Nanobody variants against a Bacteroides lipocalin family protein

Our target is a lipocalin family protein from Bacteroides, or possibly one domain of it: MRTIISIILFCLCCSINAQTNTTSSNLLVGTWTFTDNESEKADDCFTKYRFVFQQDNKCSYWHDIGRISTGKSNYHRLIFEGLYDYQNIKKEIIIYINGDKDDILKIIIIKLSNDILIISDEAGNQMNLHKEQ

The starting nanobody is: EVQLVESGGGVVQPGGSLRLSCAASGFDIWLYNMSWVRQAPGKGPEWVSSISSNGKTILYADSVKGRFTISRDNSKNTLYLQMNSLRPEDTALYYCARDDRYLGRRFLDVSSQGTLVTVSS

Backbone model:
């Protein structure tokens, strides 16, 4: 059961002195969310996009789906999980989906602060996330 | 339990038509973008078409554009693929899947048996 439709990814990031996520990963570590109730969703539907970055280099990305009328997320779907490598100097995150070195997701960091994470794919699609405590 | 059950496959001659159905149970499809995926014998999976949860955004692979039509009936919890002007190259096992995305990359959850379409003269 493996159907993957991928965009083109460049895997160029190796920093020999990239400390594993100890320096900048303190900011990245945590849970980041964005709620989408935009025009492509059914009228009473929202999706909360949720990235979780752990100190042990594990990460996961979820869709929490619910009804706007109740404000409740009833469905929590794991979209992918993996190991990440935060390339602070390049402002990139490399995710090895399921730990597979041949299945890579490259994330470009536009902004990272204590409460805001703005990320992009290589095609320029962006997501503006806020940190959950 | 979450299930997707495809039906409507069969054997047709080139130029023929088939309509595939995908009945969902255990979840409401109106909450999800949905896709059709196919896998030809000896080949990897190929995305065919997607439709957004509200039905307003529809995408097709170049290889099927103009010949296939995706649709959904949220009240019947069912996804459809109308396939016209079929070619031998369309021979494959066809699946429906929930179409989850991280930005521009699709993560398709294919957990069903699929329905076989054979186009042969």
């Amino acid at each position: 059961m493996r159907t993957i439709i991928s965009i083109i990814l460049f895997c160029l990031c190796c920093s020999i002195n990239a400390q594993t996520n100890t320096t900048s990963s303190n900011l990245l570590v945590g849970t980041w969310t964005f709620t989408d109730n935009e025009s492509e969703k059914a009228d009473d539907c929202f999706t909360k996009y949720r990235f979780v970055f752990q100190q042990d280099n594990k990460c996961s990305y979820w869709h929490d789906i619910g009804r706007i009328s109740t404000g409740k997320s009833n469905y929590h779907r794991l979209i992918f999980e993996g190991l990440y490598d935060y390339q602070n100097i390049k402002k990139e995150i490399i995710i090895y989906i399921n730990g597979d070195k041949d299945d890579i997701l490259k994330i470009i960091i536009i902004k990272l602060s204590n409460d805001i994470l703005i990320i992009s794919d290589e095609a320029g699609n962006q997501m503006n996330l806020h940190k959950e405590q | 339990e979450v299930q997707l059950v495809e039906s409507g496959g069969g054997v047709v001659q080139p130029g023929g038509s088939l309509r595939l159905s995908c009945a969902a149970s255990g979840f409401d499809i109106w909450l999800y973008n949905m896709s059709w995926v196919r896998q030809a014998p000896g080949k990897g999976p190929e995305w065919v078409s997607s439709i957004s949860s509200n039905g307003k955004t529809i995408l097709y692979a170049d290889s099927v554009k103009g010949r296939f039509t995706i649709s959904r009936d949220n009240s019947k919890n069912t996804l459809y693929l109308q396939m016209n002007s079929l070619r031998p190259e369309d021979t494959a096992l066809y699946y429906c899947a929930r179409d989850d995305r991280y930005l521009g990359r699709r993560f398709l959850d294919v957990s069903s048996q699929g329905t076989l379409v054979t186009v042969s003269s």

All the structures and binding effects described here come from computational prediction, and none has been measured at the bench.

With each chain numbered sequentially, our first mutant changes the binder's W to Y at position 30 and L to H at position 108. W30, in CDR1, rests against the target's A42, D44, C45 and R67, while L108, in CDR3, only grazes its I5. The pair is computed to be strongly unfavorable, with no reliable placement of the binder. Losing the broad indole ring may be responsible, but we cannot separate the substitutions.

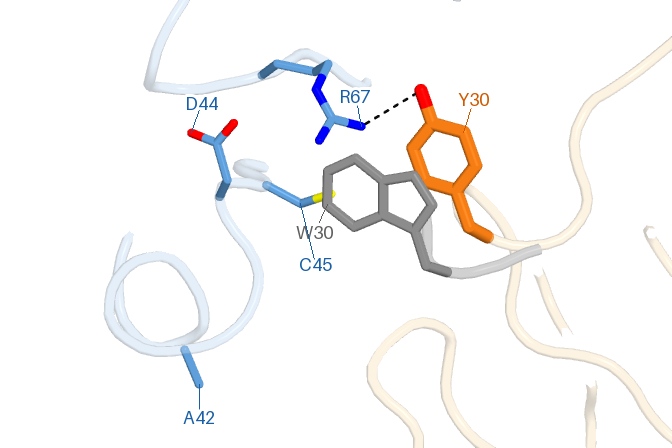
W to Y at position 30, with the old side chain gray, the new one orange, and target A42, D44, C45 and R67 blue. Dashes in these pictures mark polar contacts in a single prediction; only those that persist from model to model count as bonds in the text.

The start remains our incumbent, the best design so far. Next comes D to Y at position 100, in CDR3, where aspartate forms a salt bridge with target R77 and touches I79. This is computed to be very unfavorable. The pose becomes uncertain, perhaps because the charge pair is lost or the ring fits poorly in this version of the loop.

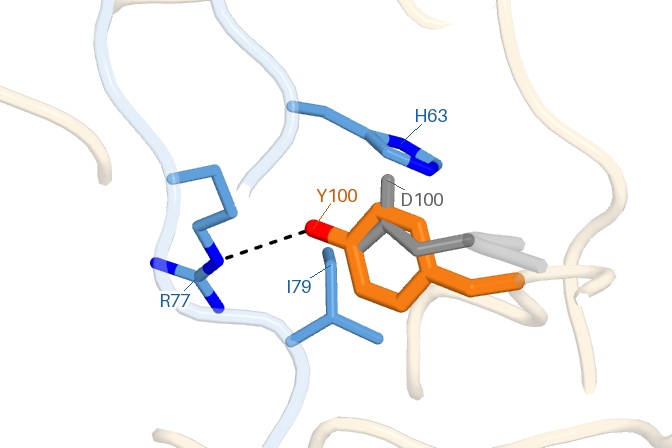
D to Y at position 100, beside target H63, R77 and I79.

In CDR2, we have S to R at position 53. Serine hydrogen bonds to the backbone of E40 and A42 in a target loop. The substitution is computed to be unfavorable. No dependable pose emerges, but arginine is plausibly too long for so close an approach.

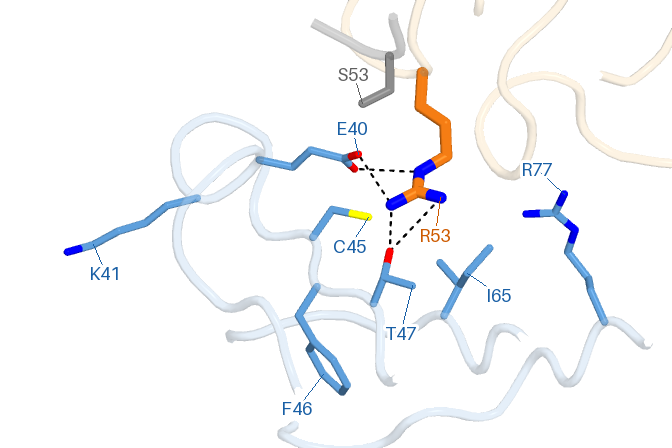
S to R at position 53, with target residues including E40, K41 and C45.

Now take Y to R at position 102. This CDR3 tyrosine lies among the target's F51, Y61, F80, L105, I107, I119 and M127. The computed effect is strongly unfavorable, and the binder's placement is unresolved. Such a hydrophobic patch probably accommodates a charge poorly.

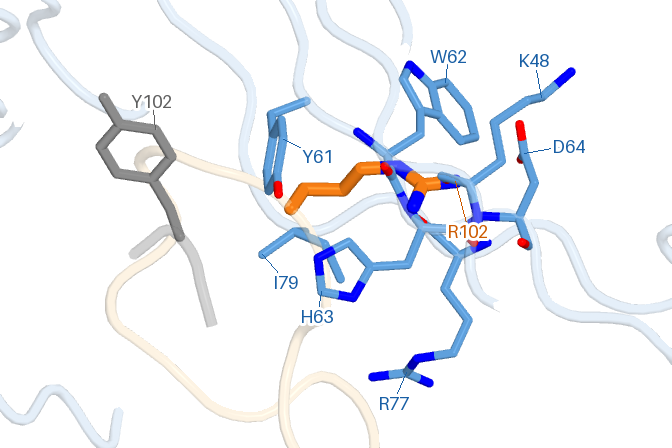
Y to R at position 102, overlaid on the incumbent's pose near target Y61, H63, R77 and I79.

The next mutant combines R to Q at position 105 with F to Y at position 107, both in CDR3. The arginine pairs with target D103 and hydrogen bonds to the backbone of I104; the phenylalanine sits on target I79, F80 and I97. Together, the substitutions are computed to be highly unfavorable. No trustworthy pose remains, and either the lost charge or the added hydroxyl could contribute.

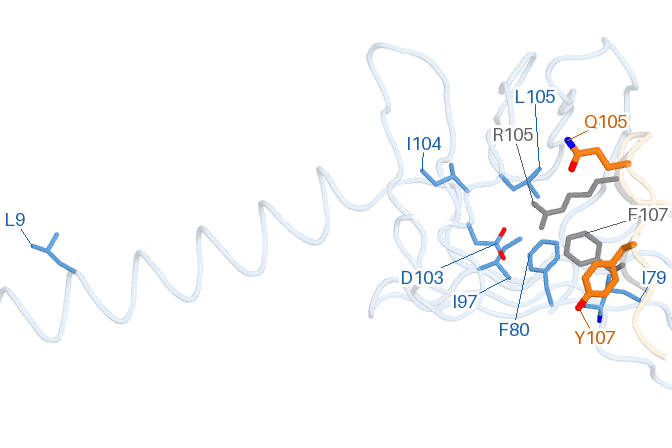
R to Q at position 105 and F to Y at position 107, with target I79, F80, I97, D103 and I104.

What about N to W at position 54? This CDR2 asparagine hydrogen bonds to the target backbone at S39 and E40 and lies against E40 and K41. Tryptophan is computed to be very unfavorable. Its contacts are uncertain, though a bulky ring seems ill suited to following that loop's backbone.

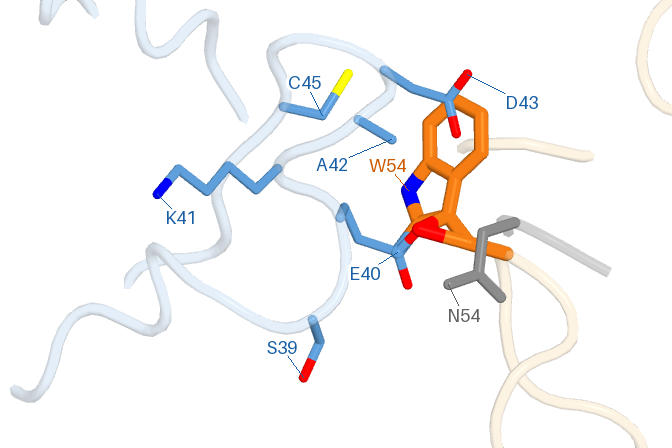
N to W at position 54, beside target S39, E40, K41 and A42.

At the base of CDR3, consider R to Y at position 98. The arginine touches target R77, bringing two positive charges together. Replacing it is computed to be unfavorable, leaving no reliable pose. Relieving repulsion might have been expected to help, so the contacts do not explain this result.

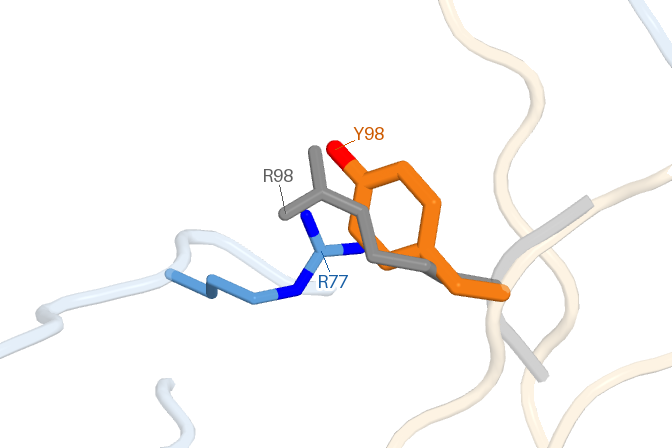
R to Y at position 98, overlaid on the incumbent's pose beside target R77.

We return to the asparagine facing target S39, E40 and K41, with N to S at position 54. Serine is computed to be unfavorable, though less so than tryptophan. The pose is again uncertain. Serine keeps the polarity but may lack the reach for asparagine's side-chain hydrogen bonding.

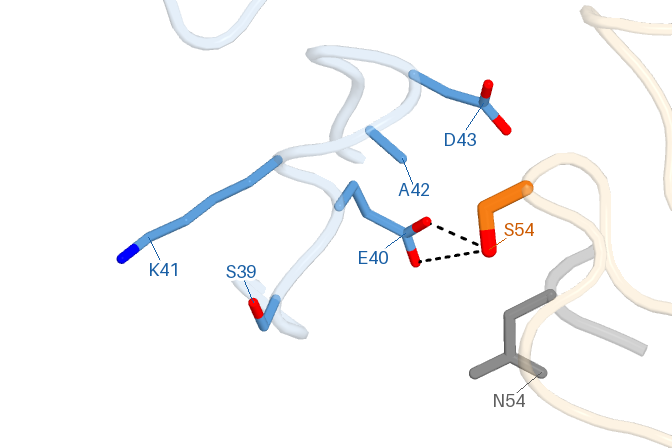
N to S at position 54, with target residues S39 through D43.

Here is F to Y at position 107 alone, altering the ring that meets target I79, F80 and I97. It is computed to be strongly unfavorable, so this substitution is damaging even with binder R105 intact. We have no dependable pose, but burying a hydroxyl among nonpolar side chains is a likely cost.

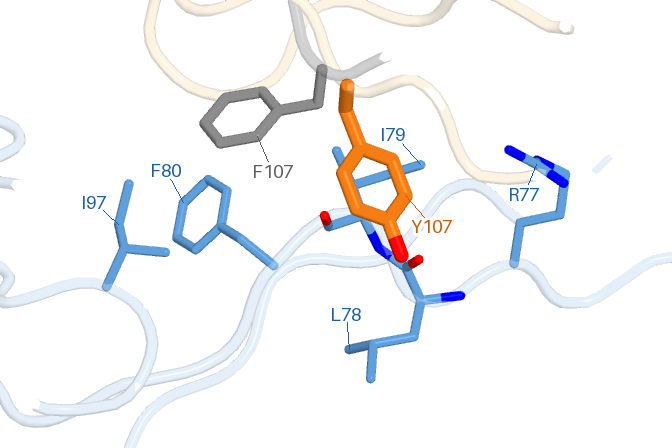
F to Y at position 107, overlaid on the incumbent's pose near target I79, F80 and I97.

Still working from the start, we come to L to P at position 31, in CDR1. Leucine contacts the target's strand residues C45, I65 and Y75. Proline is computed to be favorable, and this mutant becomes the incumbent. It keeps the I65 and Y75 contacts and gives up C45, while binder D28 gains a hydrogen bond to target Y75. Proline's restricted backbone may hold CDR1 in a shape that allows this bond.

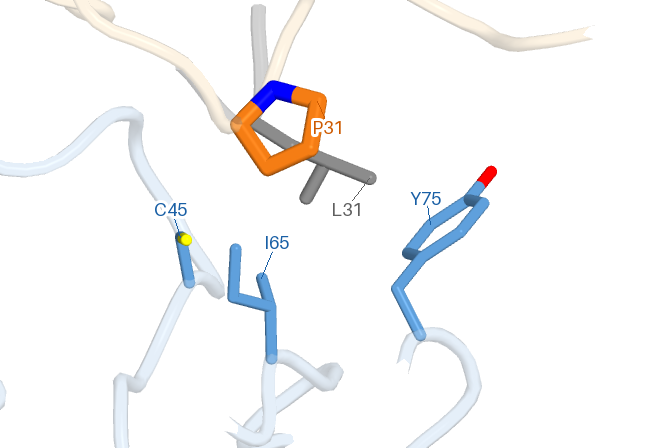
L to P at position 31, with target C45, I65 and Y75.

With that proline in place, we revisit D to Y at position 100. Aspartate still pairs with target R77 and touches I79. Once more the substitution is computed to be very unfavorable, with an unresolved pose. The CDR1 change apparently does nothing to accommodate it.

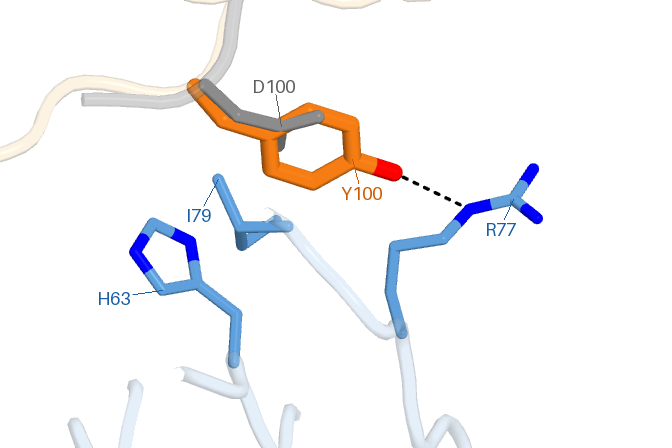
D to Y at position 100, shown against target H63, R77 and I79.

Another mutant joins N to W at position 54 with F to I at position 107. In the incumbent, the asparagine hydrogen bonds to the target backbone at S39 and K41, and the phenylalanine covers target I79, F80 and I97. The combination is computed to be highly unfavorable, and the binder cannot be placed reliably. Tryptophan was already costly alone, so we learn little about isoleucine.

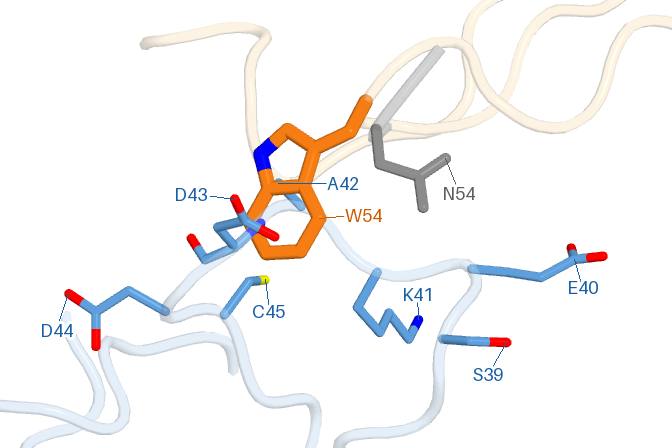
N to W at position 54, overlaid on the incumbent's pose along target S39 through C45.

Now consider Y to A at position 102, where tyrosine meets the target's hydrophobic patch, including Y61, F80, I119 and M127. Alanine is computed to be favorable and joins P31 in the incumbent. It touches only target Y61 and F80, but its neighbors gain contacts: binder D100 reaches target H63, binder R101 makes a backbone hydrogen bond to target Y61, and binder L103 meets target I119. A small, uncharged side chain may let CDR3 settle closer, which arginine would not allow.

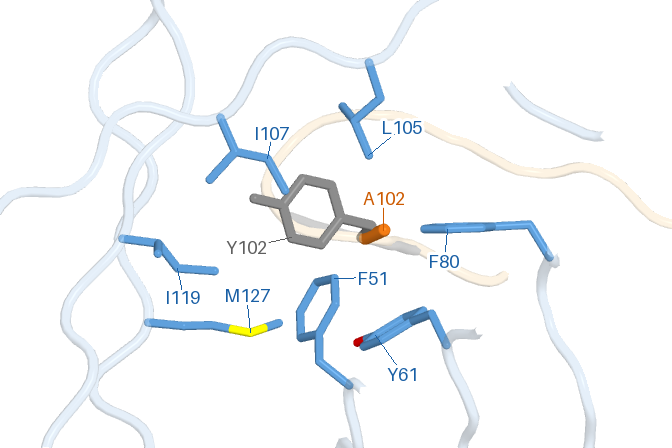
Y to A at position 102, among target F51, Y61, F80, L105, I107, I119 and M127.

On this background come D to Y at position 100 and D to E at position 109. Both CDR3 aspartates form salt bridges with target R77, and the first also touches H63 and I79. The pair is computed to be favorable, and both substitutions are carried forward. Tyrosine lies against target H63, R77 and I79, while glutamate keeps a salt bridge to R77. Binder R98 no longer presses against target R77, and binder A102 loses target F80. The earlier alanine may have made room for the ring, or the longer glutamate may help accommodate it; no mutant distinguishes these explanations.

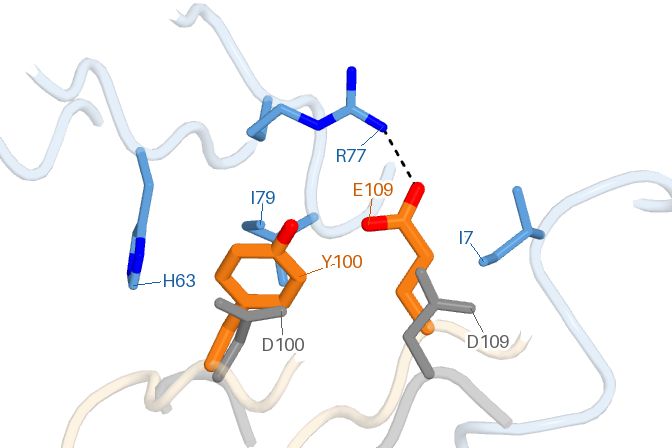
D to Y at position 100 and D to E at position 109, with target H63, R77 and I79.

Next is R to M at position 105, replacing the arginine that engages target D103 and the backbone of I104. Methionine is computed to be unfavorable, so the incumbent stands. The new side chain contacts target R2, I4 and L105; binder F107 also reaches I4, while binder P31 loses target Y75. The added packing apparently cannot repay the lost salt bridge and hydrogen bond.

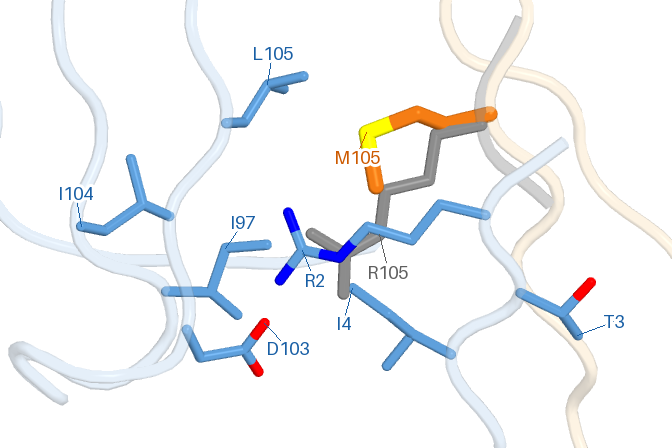
R to M at position 105, with target R2, I4, D103, I104 and L105.

Then we have Y to K at position 100, where the ring rests on target H63, R77 and I79. The computed result is strongly unfavorable, with no dependable pose. Lysine probably sacrifices the flat packing surface while bringing another positive charge close to target R77.

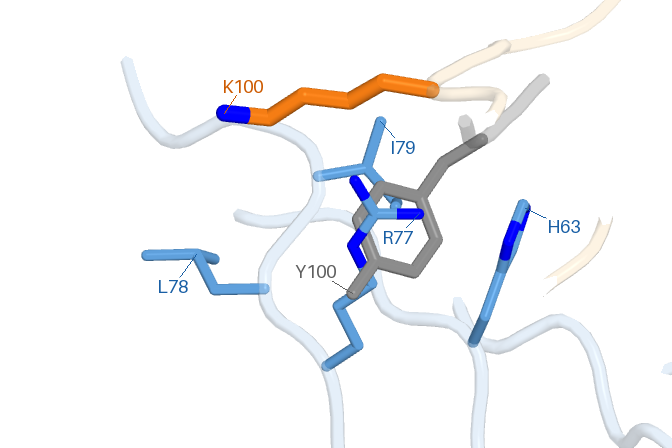
Y to K at position 100, beside target H63, R77, L78 and I79.

The best design overall therefore carries L to P at position 31, D to Y at position 100, Y to A at position 102 and D to E at position 109. It has a confidently modelled interface and is computed to be far more favorable than the start. Its sequence is: EVQLVESGGGVVQPGGSLRLSCAASGFDIWPYNMSWVRQAPGKGPEWVSSISSNGKTILYADSVKGRFTISRDNSKNTLYLQMNSLRPEDTALYYCARDYRALGRRFLEVSSQGTLVTVSS

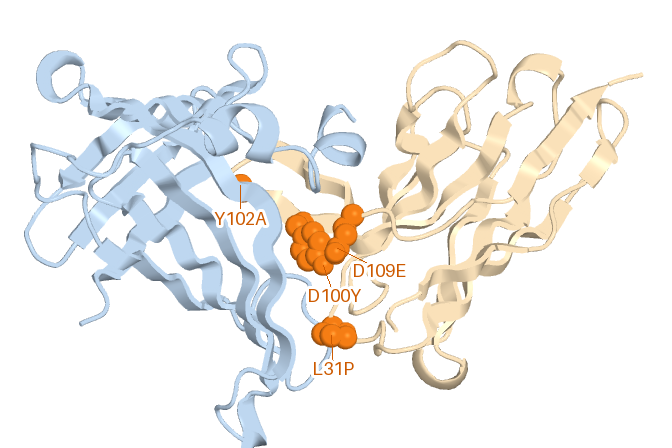
The whole final complex, with the target pale blue, the binder pale orange and side chains that differ from the start as orange spheres.

So what does this target want from a binder? Along its strands, the predictions favor a CDR3 with phenylalanine at 107 against target I79, F80 and I97, arginine at 105 opposite target D103, and a small alanine at 102. They favor tyrosine at 100, but only as seen alongside that alanine and glutamate at 109, which keeps an acid paired with target R77. Binder L103 also packs broadly, although it is never varied.

In the other loops, the predictions favor serine at 53 and asparagine at 54, compact polar residues that follow the target backbone from S39 to A42. They also favor proline at 31 against target I65 and Y75, and probably tryptophan at 30. They argue against bulky residues at binder positions 53 and 54, positive charges at 100 and 102, a hydroxyl on the ring at 107, and trading the arginines at 98 and 105 for tyrosine and methionine, respectively.